Substitutions in a minibinder against a Bacillales family 2 glycosyl transferase

The target is a family 2 glycosyl transferase from Bacillales, possibly just one domain of it.

Target sequence: MLPKVSIIIPFYNDPYVDQAIVSALYQTYPNVEIIVVDDGSTKHQDVIAPYRSRIIYLGKANGGTGSALNYGIKMATGKYVA

Starting binder: MSREFRLVDKDTGNLIVFIEDGEVIPVNSEDPDFPFSVRVEKKDGRYSLILTDEDGKEYSLPVFL

In silico complex, binder last:
């Protein structure tokens, strides 16, 4: 069986985060979970709305990209994390 | 932000794949549970990580650089 891969996408006020989500959704590896970590955004959260049912959305207080990645890794359930 | 991509074994913390600026950087870790060989593919200005299993079947993962 193919091991699960967790894809961690940090998000902070990025109007183009949907492009990263779409890229992850349309890759061919079949066993993925997509985790979007909202690092305390104040705008552009609406960009994610069409994809909410297909991702894991986590919110945290703003702490920078490294803290967002660490939080996503902590919550990830995949054997491998990207 | 850094132009890096990492694939990490969550159980061991071993770095399996490291890509910097579109280039696969050799890593010094082995993970016997990782069943693929890897390469980076660039198509239409986009990078993908291509995983090839022992039967030659290919899968892709996104590379956010």
């Amino acid at each position: 069986m193919l091991p699960k891969v967790s894809i961690i996408i940090p998000f902070y006020n990025d109007p183009y985060v949907d492009q990263a989500i779409v890229s992850a959704l349309y890759q061919t590896y079949p066993n993925v979970e997509i985790i979007v970590v909202d690092d305390g955004s104040t705008k552009h959260q609406d960009v994610i709305a069409p994809y909410r049912s297909r991702i894991i959305y986590l919110g945290k207080a703003n702490g920078g990209t490294g803290s967002a990645l660490n939080y996503g890794i902590k919550m990830a359930t995949g054997k491998y994390v990207a | 932000m850094s132009r890096e991509f990492r694939l990490v074994d969550k159980d061991t913390g071993n770095l399996i794949v490291f890509i910097e600026d579109g280039e696969v950087i050799p890593v010094n870790s082995e993970d016997p549970d990782f069943p693929f060989s890897v390469r980076v593919e660039k198509k239409d200005g986009r990078y993908s990580l291509i995983l090839t299993d022992e039967d030659g079947k290919e899968y892709s993962l996104p590379v956010f650089l």

All structures and binding effects described here come from computation, and none was measured.

The first step changed four binder residues: Arg6 to Phe, Val8 to Tyr, Asp31 to Glu and Ser60 to Thr. Predicted binding was weaker, so the starting sequence remained the working design. Position 6, in the first strand, only grazed the target with either side chain. Tyr8 kept the backbone hydrogen bond to target Val81 and added packing against that residue and target Ile73, while Glu31 gave up a faint loop contact with target Tyr80. In the fifth strand, Thr60 still bonded to target Thr28 and Tyr29 but lost serine's hydrogen bond to target Gln27. Binder Leu7 also came off target Tyr80, and binder Asp33 lost its salt bridge to target Lys79. These losses may have outweighed the new packing, but no single substitution could be blamed.

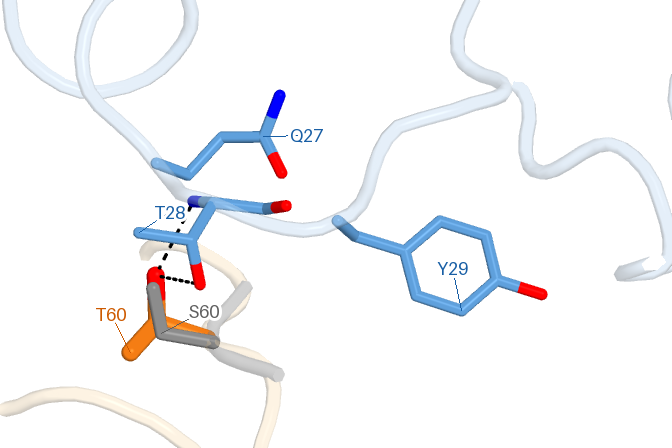
Binder Ser60 to Thr beside target Gln27, Thr28 and Tyr29, with the old side chain in gray, the new one in orange and target residues in blue. The close-ups each come from a single predicted structure, whose polar contacts are dashed; the discussion ignores those that don't recur across predictions.

Step two, Phe64 to Leu, left predicted binding about the same and was not kept. In the binder's C-terminal tail, the phenylalanine had rested on a hydrophobic patch formed by target Ile7, Ile9 and Ala20. Leucine reached only Ile9, which suggests that full coverage of the patch from this position was not essential.

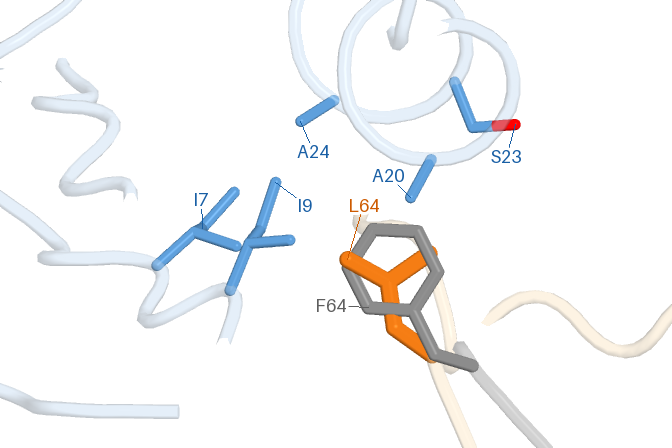
Binder Phe64 to Leu, with target Ile7, Ile9, Ala20, Ser23 and Ala24.

In step three, Arg6 to Glu gave what was expected to be a weaker binder, and the arginine stayed. Both side chains merely brushed target Val81 and Ala82. Elsewhere, binder Asp33 gained packing on target Lys79 and binder Leu61 gained a backbone hydrogen bond to target Gln27, so the contacts did not explain the decline. One possibility is that the already acidic binder benefited from a positive charge here.

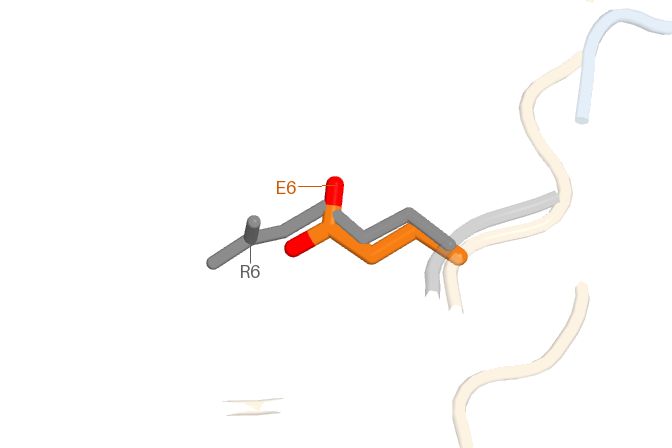
Binder Arg6 to Glu, with no target residue near enough to draw.

Step four replaced Asp9 with Ala, and the computed effect was essentially neutral. The aspartate, at the end of the first strand, had formed a salt bridge with target Lys79 and leaned against target Tyr80. Alanine kept only the Tyr80 contact, and binder Asp11 lost its own bridge to Lys79 too. Those ion pairs apparently contributed little, as is common where water competes for the charges. The working design was unchanged.

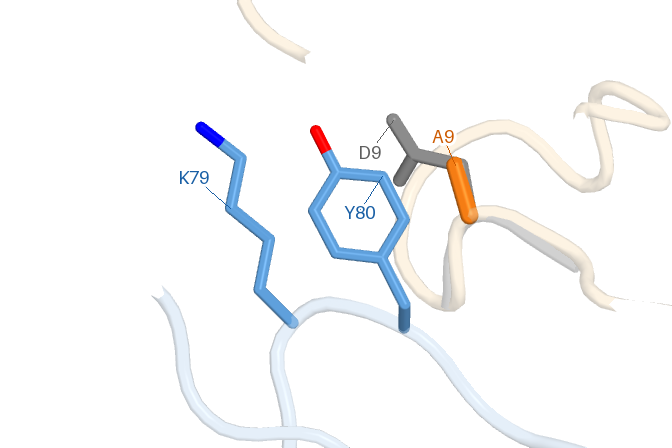
Binder Asp9 to Ala next to target Lys79 and Tyr80.

Ser60 to Gly, in step five, made no real difference to predicted binding and was set aside. Removing the hydroxyl removed the side-chain hydrogen bonds to target Gln27 and Thr28, but the backbone bonds to target Thr28 and Tyr29 survived. This stretch of the binder therefore seemed to hold on mainly through its backbone.

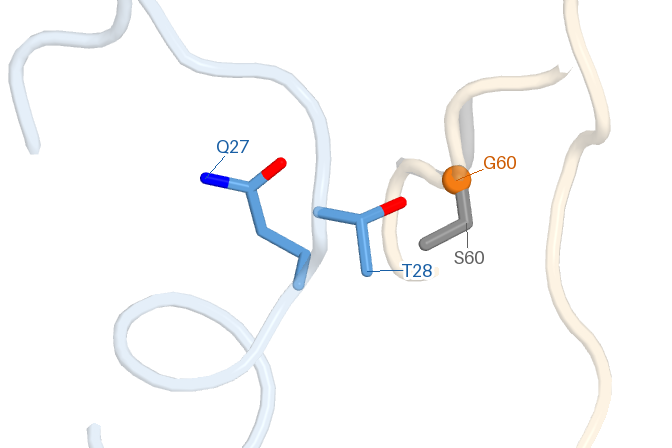
Binder Ser60 to Gly alongside target Gln27 and Thr28.

Step six combined Arg6 to Lys, Ile16 to Trp, Asp31 to His and Glu58 to Ala. The variant was predicted to bind about as well as the working design and did not replace it. Lys6 preserved the positive charge, and Trp16, in the second strand, lay against target Tyr80 as isoleucine had. His31 made no lasting contact, and position 58 remained at the fringe of target Thr28. Binder Asp9 shifted its packing from target Tyr80 to Lys79, binder Asp33 lost its salt bridge to that lysine, and binder Phe34 lost a backbone hydrogen bond to the tyrosine. The set was tolerated, although opposing effects could have cancelled.

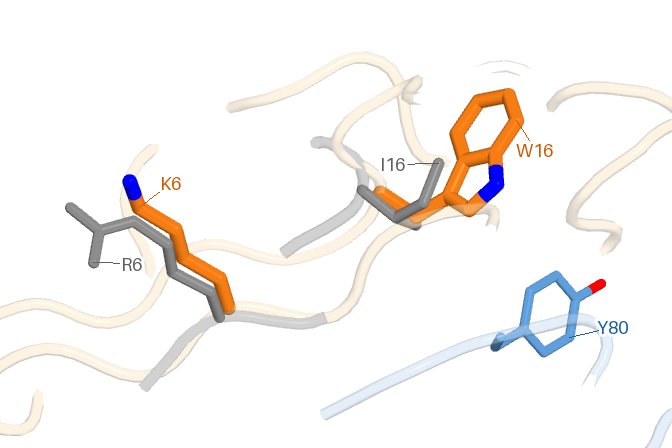
Binder Arg6 to Lys and Ile16 to Trp, shown with target Tyr80.

Step seven brought Leu51 to Tyr, Glu58 to His, Tyr59 to Met and Phe64 to Trp. Predicted binding was far weaker, and the set was discarded. No reliable complex emerged, so only the old contacts could be read. Binder Leu51, in the fourth strand, had pressed on target Tyr29, and binder Tyr59 had covered target Leu2, Tyr29 and Pro30. Binder Phe64 had occupied its hydrophobic patch, while Glu58 was peripheral. Reshaping two partners of target Tyr29 at once may have spoiled the fit, though the individual effects could not be separated.

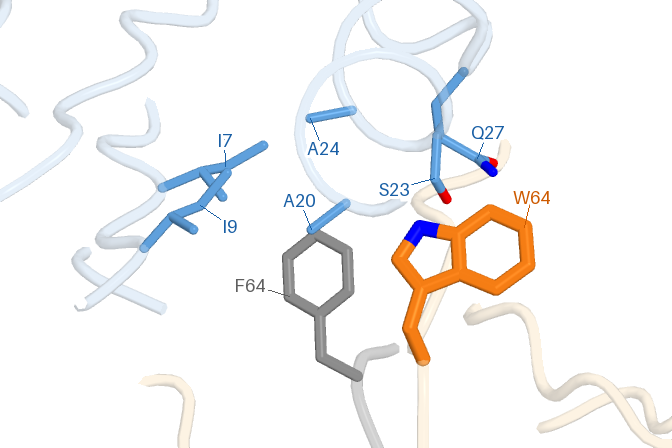
Binder Phe64 to Trp, laid onto the earlier design's pose, with target Ile7, Ile9, Ala20, Ser23, Ala24 and Gln27.

With Val24 to Ile in step eight, the binder was predicted to bind more tightly, and this became the working design. Neither side chain at this loop position had a persistent contact with the target. The visible difference was in the tail, where binder Phe64 left target Ile7, Ile9 and Ala20, and binder Leu65 settled on target Ile9, Ala20 and Ser23. The extra methylene may have acted through the binder's own packing, but the contacts offered no direct explanation.

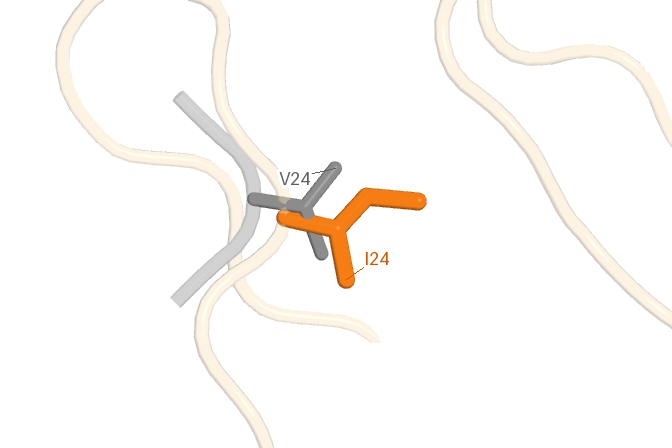
Binder Val24 to Ile, with no target residue close enough to appear.

Step nine, Asp9 to Arg, was computed to be favorable and was carried forward. It exchanged the salt bridge with target Lys79 for two positive charges close together, normally a penalty, while keeping the packing on target Tyr80. Around it, binder Asp31 gained a hydrogen bond to Tyr80 and binder Asp33 packed against Lys79. Binder Asp11 lost its bridge to Lys79, and binder Pro35 and Leu65 came away from target Pro3 and Ser23, respectively. Alanine had already suggested that the aspartate was dispensable. Arginine may have gone further by helping to position the nearby acidic loop around target Tyr80.

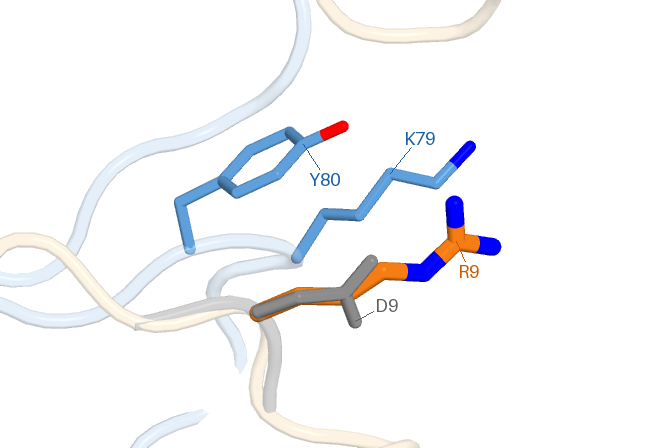
Binder Asp9 to Arg beside target Lys79 and Tyr80.

Step ten tried Val8 to Tyr alone. The variant was predicted to bind more weakly and was dropped. The backbone bond to target Val81 persisted, but this time the ring found no steady packing. Binder Asp33 lost its packing on target Lys79 and its backbone bond to target Tyr80, and binder Ser60 lost its bond to target Gln27, although binder Pro35 returned to target Pro3. Both tyrosine variants had now fared worse, hinting that a large ring here unsettled the surrounding interface.

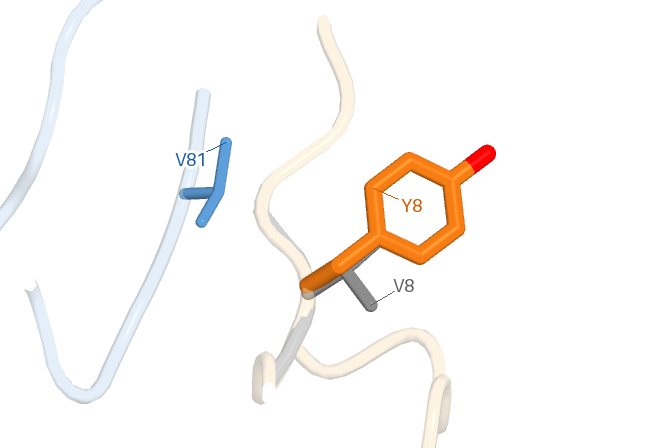
Binder Val8 to Tyr next to target Val81.

Phe64 to Trp, on its own in step eleven, was computed to be unfavorable, so phenylalanine stayed. Position 64 had no stable target contact in the working design, and tryptophan did not create one. The only gain was binder Leu65 touching target Ala24. The indole may have been awkward for the tail to accommodate, given that the smaller leucine had been tolerated, but the contacts did not show why.

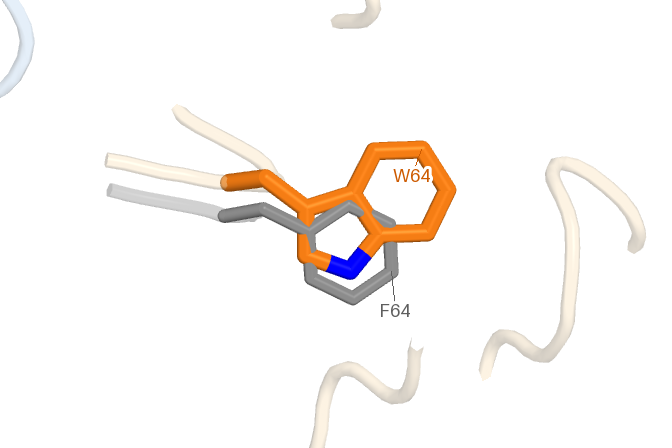
Binder Phe64 to Trp, with no target residue within drawing range.

Step twelve changed Ile16 to Asp, which was expected to make a much weaker binder and was rejected. Isoleucine had packed against target Tyr80, whereas aspartate made no lasting contact, and binder Asp33 lost its backbone bond to the same tyrosine. In the tail, binder Phe64 returned to its patch as Leu65 left target Ala20. A short, charged side chain is a poor cover for an aromatic ring, and aspartate also tends to destabilize strands, so both effects probably contributed.

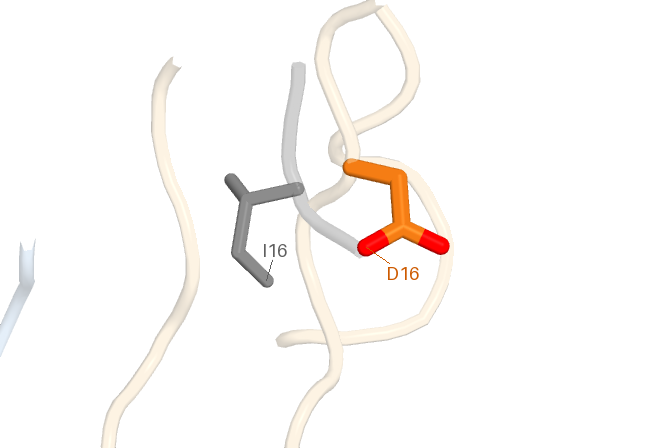
Binder Ile16 to Asp, with the old binder laid onto the new pose and no target residue near enough to draw.

Step thirteen made four substitutions: Phe5 to Trp, Val8 to Ile, Arg46 to Lys and Asp55 to Asn. Predicted binding was stronger, and all four entered the working design. In the first strand, Trp5 sat on target Ala82 as phenylalanine had, and Ile8 added side-chain packing on target Val81 while retaining the backbone bond. Lys46 gave up arginine's glancing contacts with target Gln19 and Ser23, and loop position 55 stayed off the interface. Binder Lys10 gained a hydrogen bond to the backbone of target Lys74, and binder Phe64 took up target Ile9 and Ala20 as Leu65 left the latter. Isoleucine is a plausible contributor, being strand-friendly and slightly larger than valine, but none of the four was tested alone.

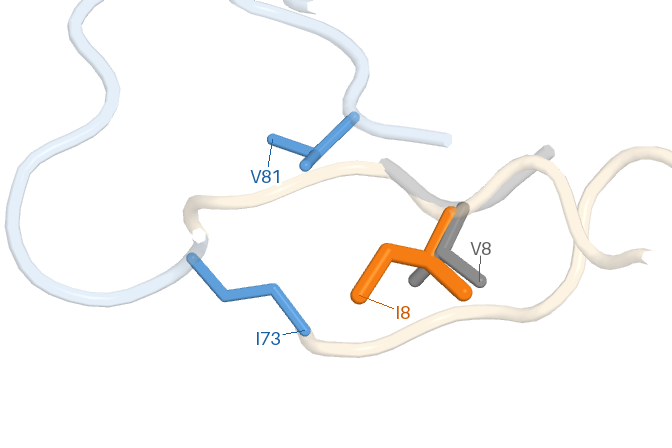
Binder Val8 to Ile with target Ile73 and Val81.

In step fourteen, Glu54 to Lys left predicted binding roughly where it was and was not adopted. This loop position made no regular contact with the target before or after, which probably explains why even a charge reversal passed unnoticed.

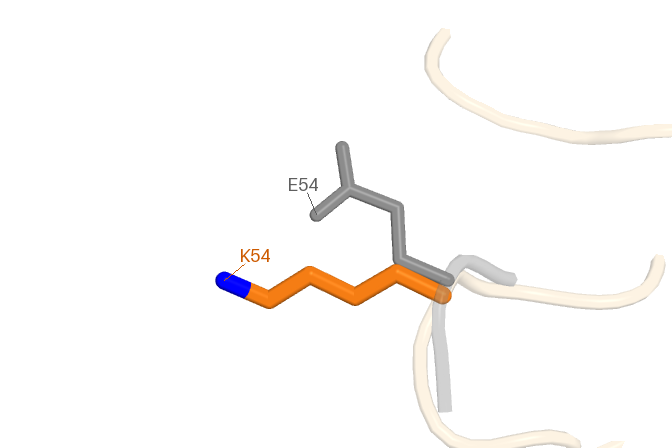
Binder Glu54 to Lys, with no target residue close enough to show.

Step fifteen was Phe34 to Val, and the variant was predicted to bind far more weakly. The phenylalanine, which was retained, had packed against target Tyr80 from a binder loop, and valine could scarcely reach it. Binder Asp31 lost both its hydrogen bond and its packing with Tyr80, and binder Asp33 stopped packing on target Lys79. New contacts from binder Pro35, Phe36 and Tyr59, to target Pro3, Tyr80 and Thr28 respectively, did not compensate. The ring likely both covered the tyrosine and held its own loop in place.

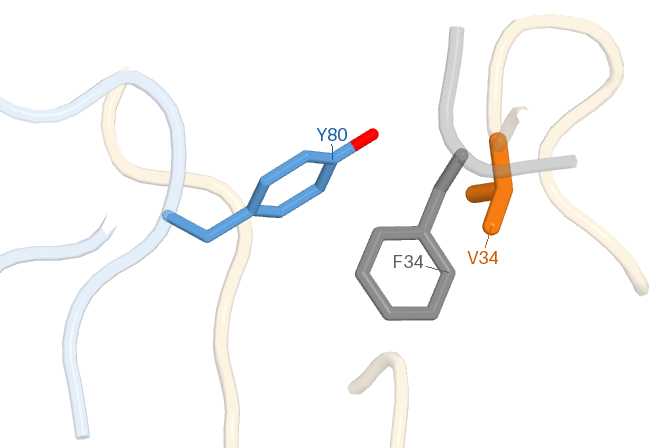
Binder Phe34 to Val against target Tyr80.

Ser29 to Glu followed in step sixteen, with no appreciable change in predicted binding. Neither side chain engaged the target from this loop position, so the added charge presumably faced solvent. The working design kept serine.

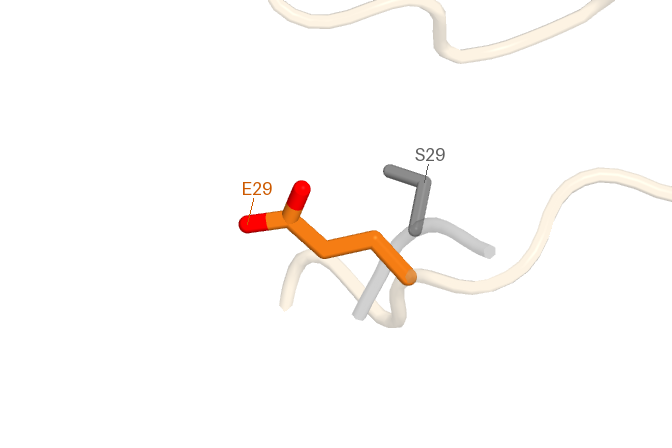
Binder Ser29 to Glu, with no target residue near enough to include.

Step seventeen, Ile16 to Tyr, produced what was expected to be a weaker binder and was not kept. The new ring still packed on target Tyr80, but binder Arg9 lost its packing there and binder Asp31 lost its hydrogen bond to it. Binder Lys10 also let go of the target Lys74 backbone. Size alone was an unlikely explanation, since tryptophan had been tolerated in step six, albeit with other substitutions and before Arg9 arrived. Tyrosine may have fitted poorly among the particular neighbors now surrounding target Tyr80.

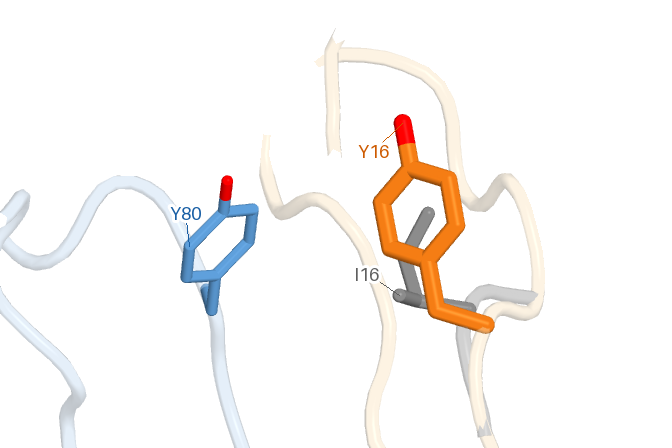
Binder Ile16 to Tyr beside target Tyr80.

Step eighteen combined Ile8 to Lys, Lys10 to Met, Tyr59 to His and Leu61 to Phe. The set was computed to be strongly unfavorable and was abandoned, with no trustworthy bound structure to inspect. Binder Ile8 had packed on target Val81, and binder Lys10 had hydrogen bonded to the backbones of target Lys74 and Ala76, which methionine's side chain cannot do. Binder Tyr59 had covered target Leu2, Tyr29 and Pro30, and binder Leu61 had fitted against target Val5 and Tyr29. Disturbing both contacting strands together was probably too much, but the main culprit remained unknown.

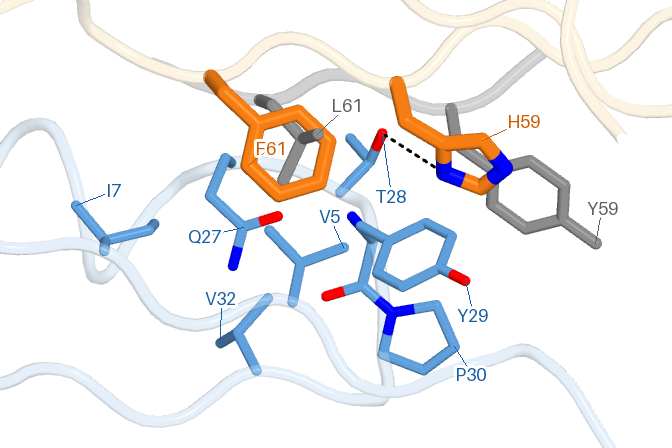
Binder Leu61 to Phe and Tyr59 to His, with target Val5, Ile7, Gln27, Thr28, Tyr29, Pro30 and Val32.

In step nineteen, Ile19 to Val was computed to be about neutral and was not taken up. This second-strand position had no steady contact with the target in either form. Binder Asp33 lost its packing on target Lys79, apparently at little cost.

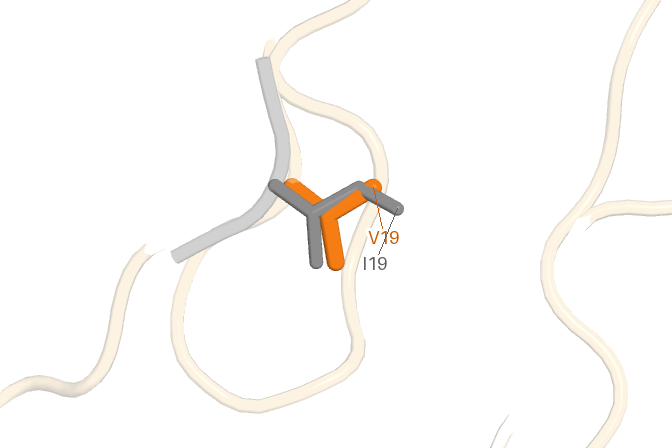
Binder Ile19 to Val, with no target residue close enough to draw.

The best design overall was the one from step thirteen, carrying Phe5 to Trp, Val8 to Ile, Asp9 to Arg, Val24 to Ile, Arg46 to Lys and Asp55 to Asn. It was predicted to bind far more tightly than the starting binder, and its interface was modelled with confidence.

Final binder: MSREWRLIRKDTGNLIVFIEDGEIIPVNSEDPDFPFSVRVEKKDGKYSLILTDENGKEYSLPVFL

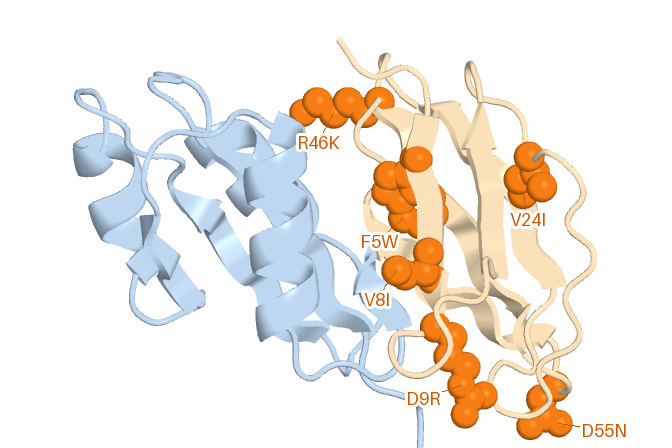
The whole final complex, with the target in pale blue, the binder in pale orange and side chains that differ from the start as orange spheres.

For this target, the predictions favor a binder that makes backbone hydrogen bonds in two places: from positions 8 and 10 to target Val81 and Lys79, and from position 60 to target Thr28 and Tyr29. The clearest side-chain requirement is nonpolar cover for target Tyr80, best supplied by binder Ile16 and Phe34, alongside Leu7. Shrinking position 34 to valine or putting aspartate at 16 was computed to be very costly, and tyrosine at 16 was also unfavorable. Nearby, the predictions favor arginine at 9 over a salt bridge to target Lys79, and a branched aliphatic residue at 8 over tyrosine. The best design also had an aromatic ring at 5 on target Ala82, and lysine at 10 reaching backbone carbonyls.

Around target Tyr29, the hydrophobic group of binder Phe36, Leu51, Tyr59 and Leu61 looks worth preserving, although the evidence came only from combined substitutions. Binder Pro62 and the tail cover the patch around target Ile7, Ile9, Ala20 and Ala24, with phenylalanine or leucine acceptable at 64 and tryptophan best avoided. Away from the main contacts, the predictions favor isoleucine at 24 and disfavor glutamate at 6, while positions 19, 29 and 54 tolerated the substitutions tried.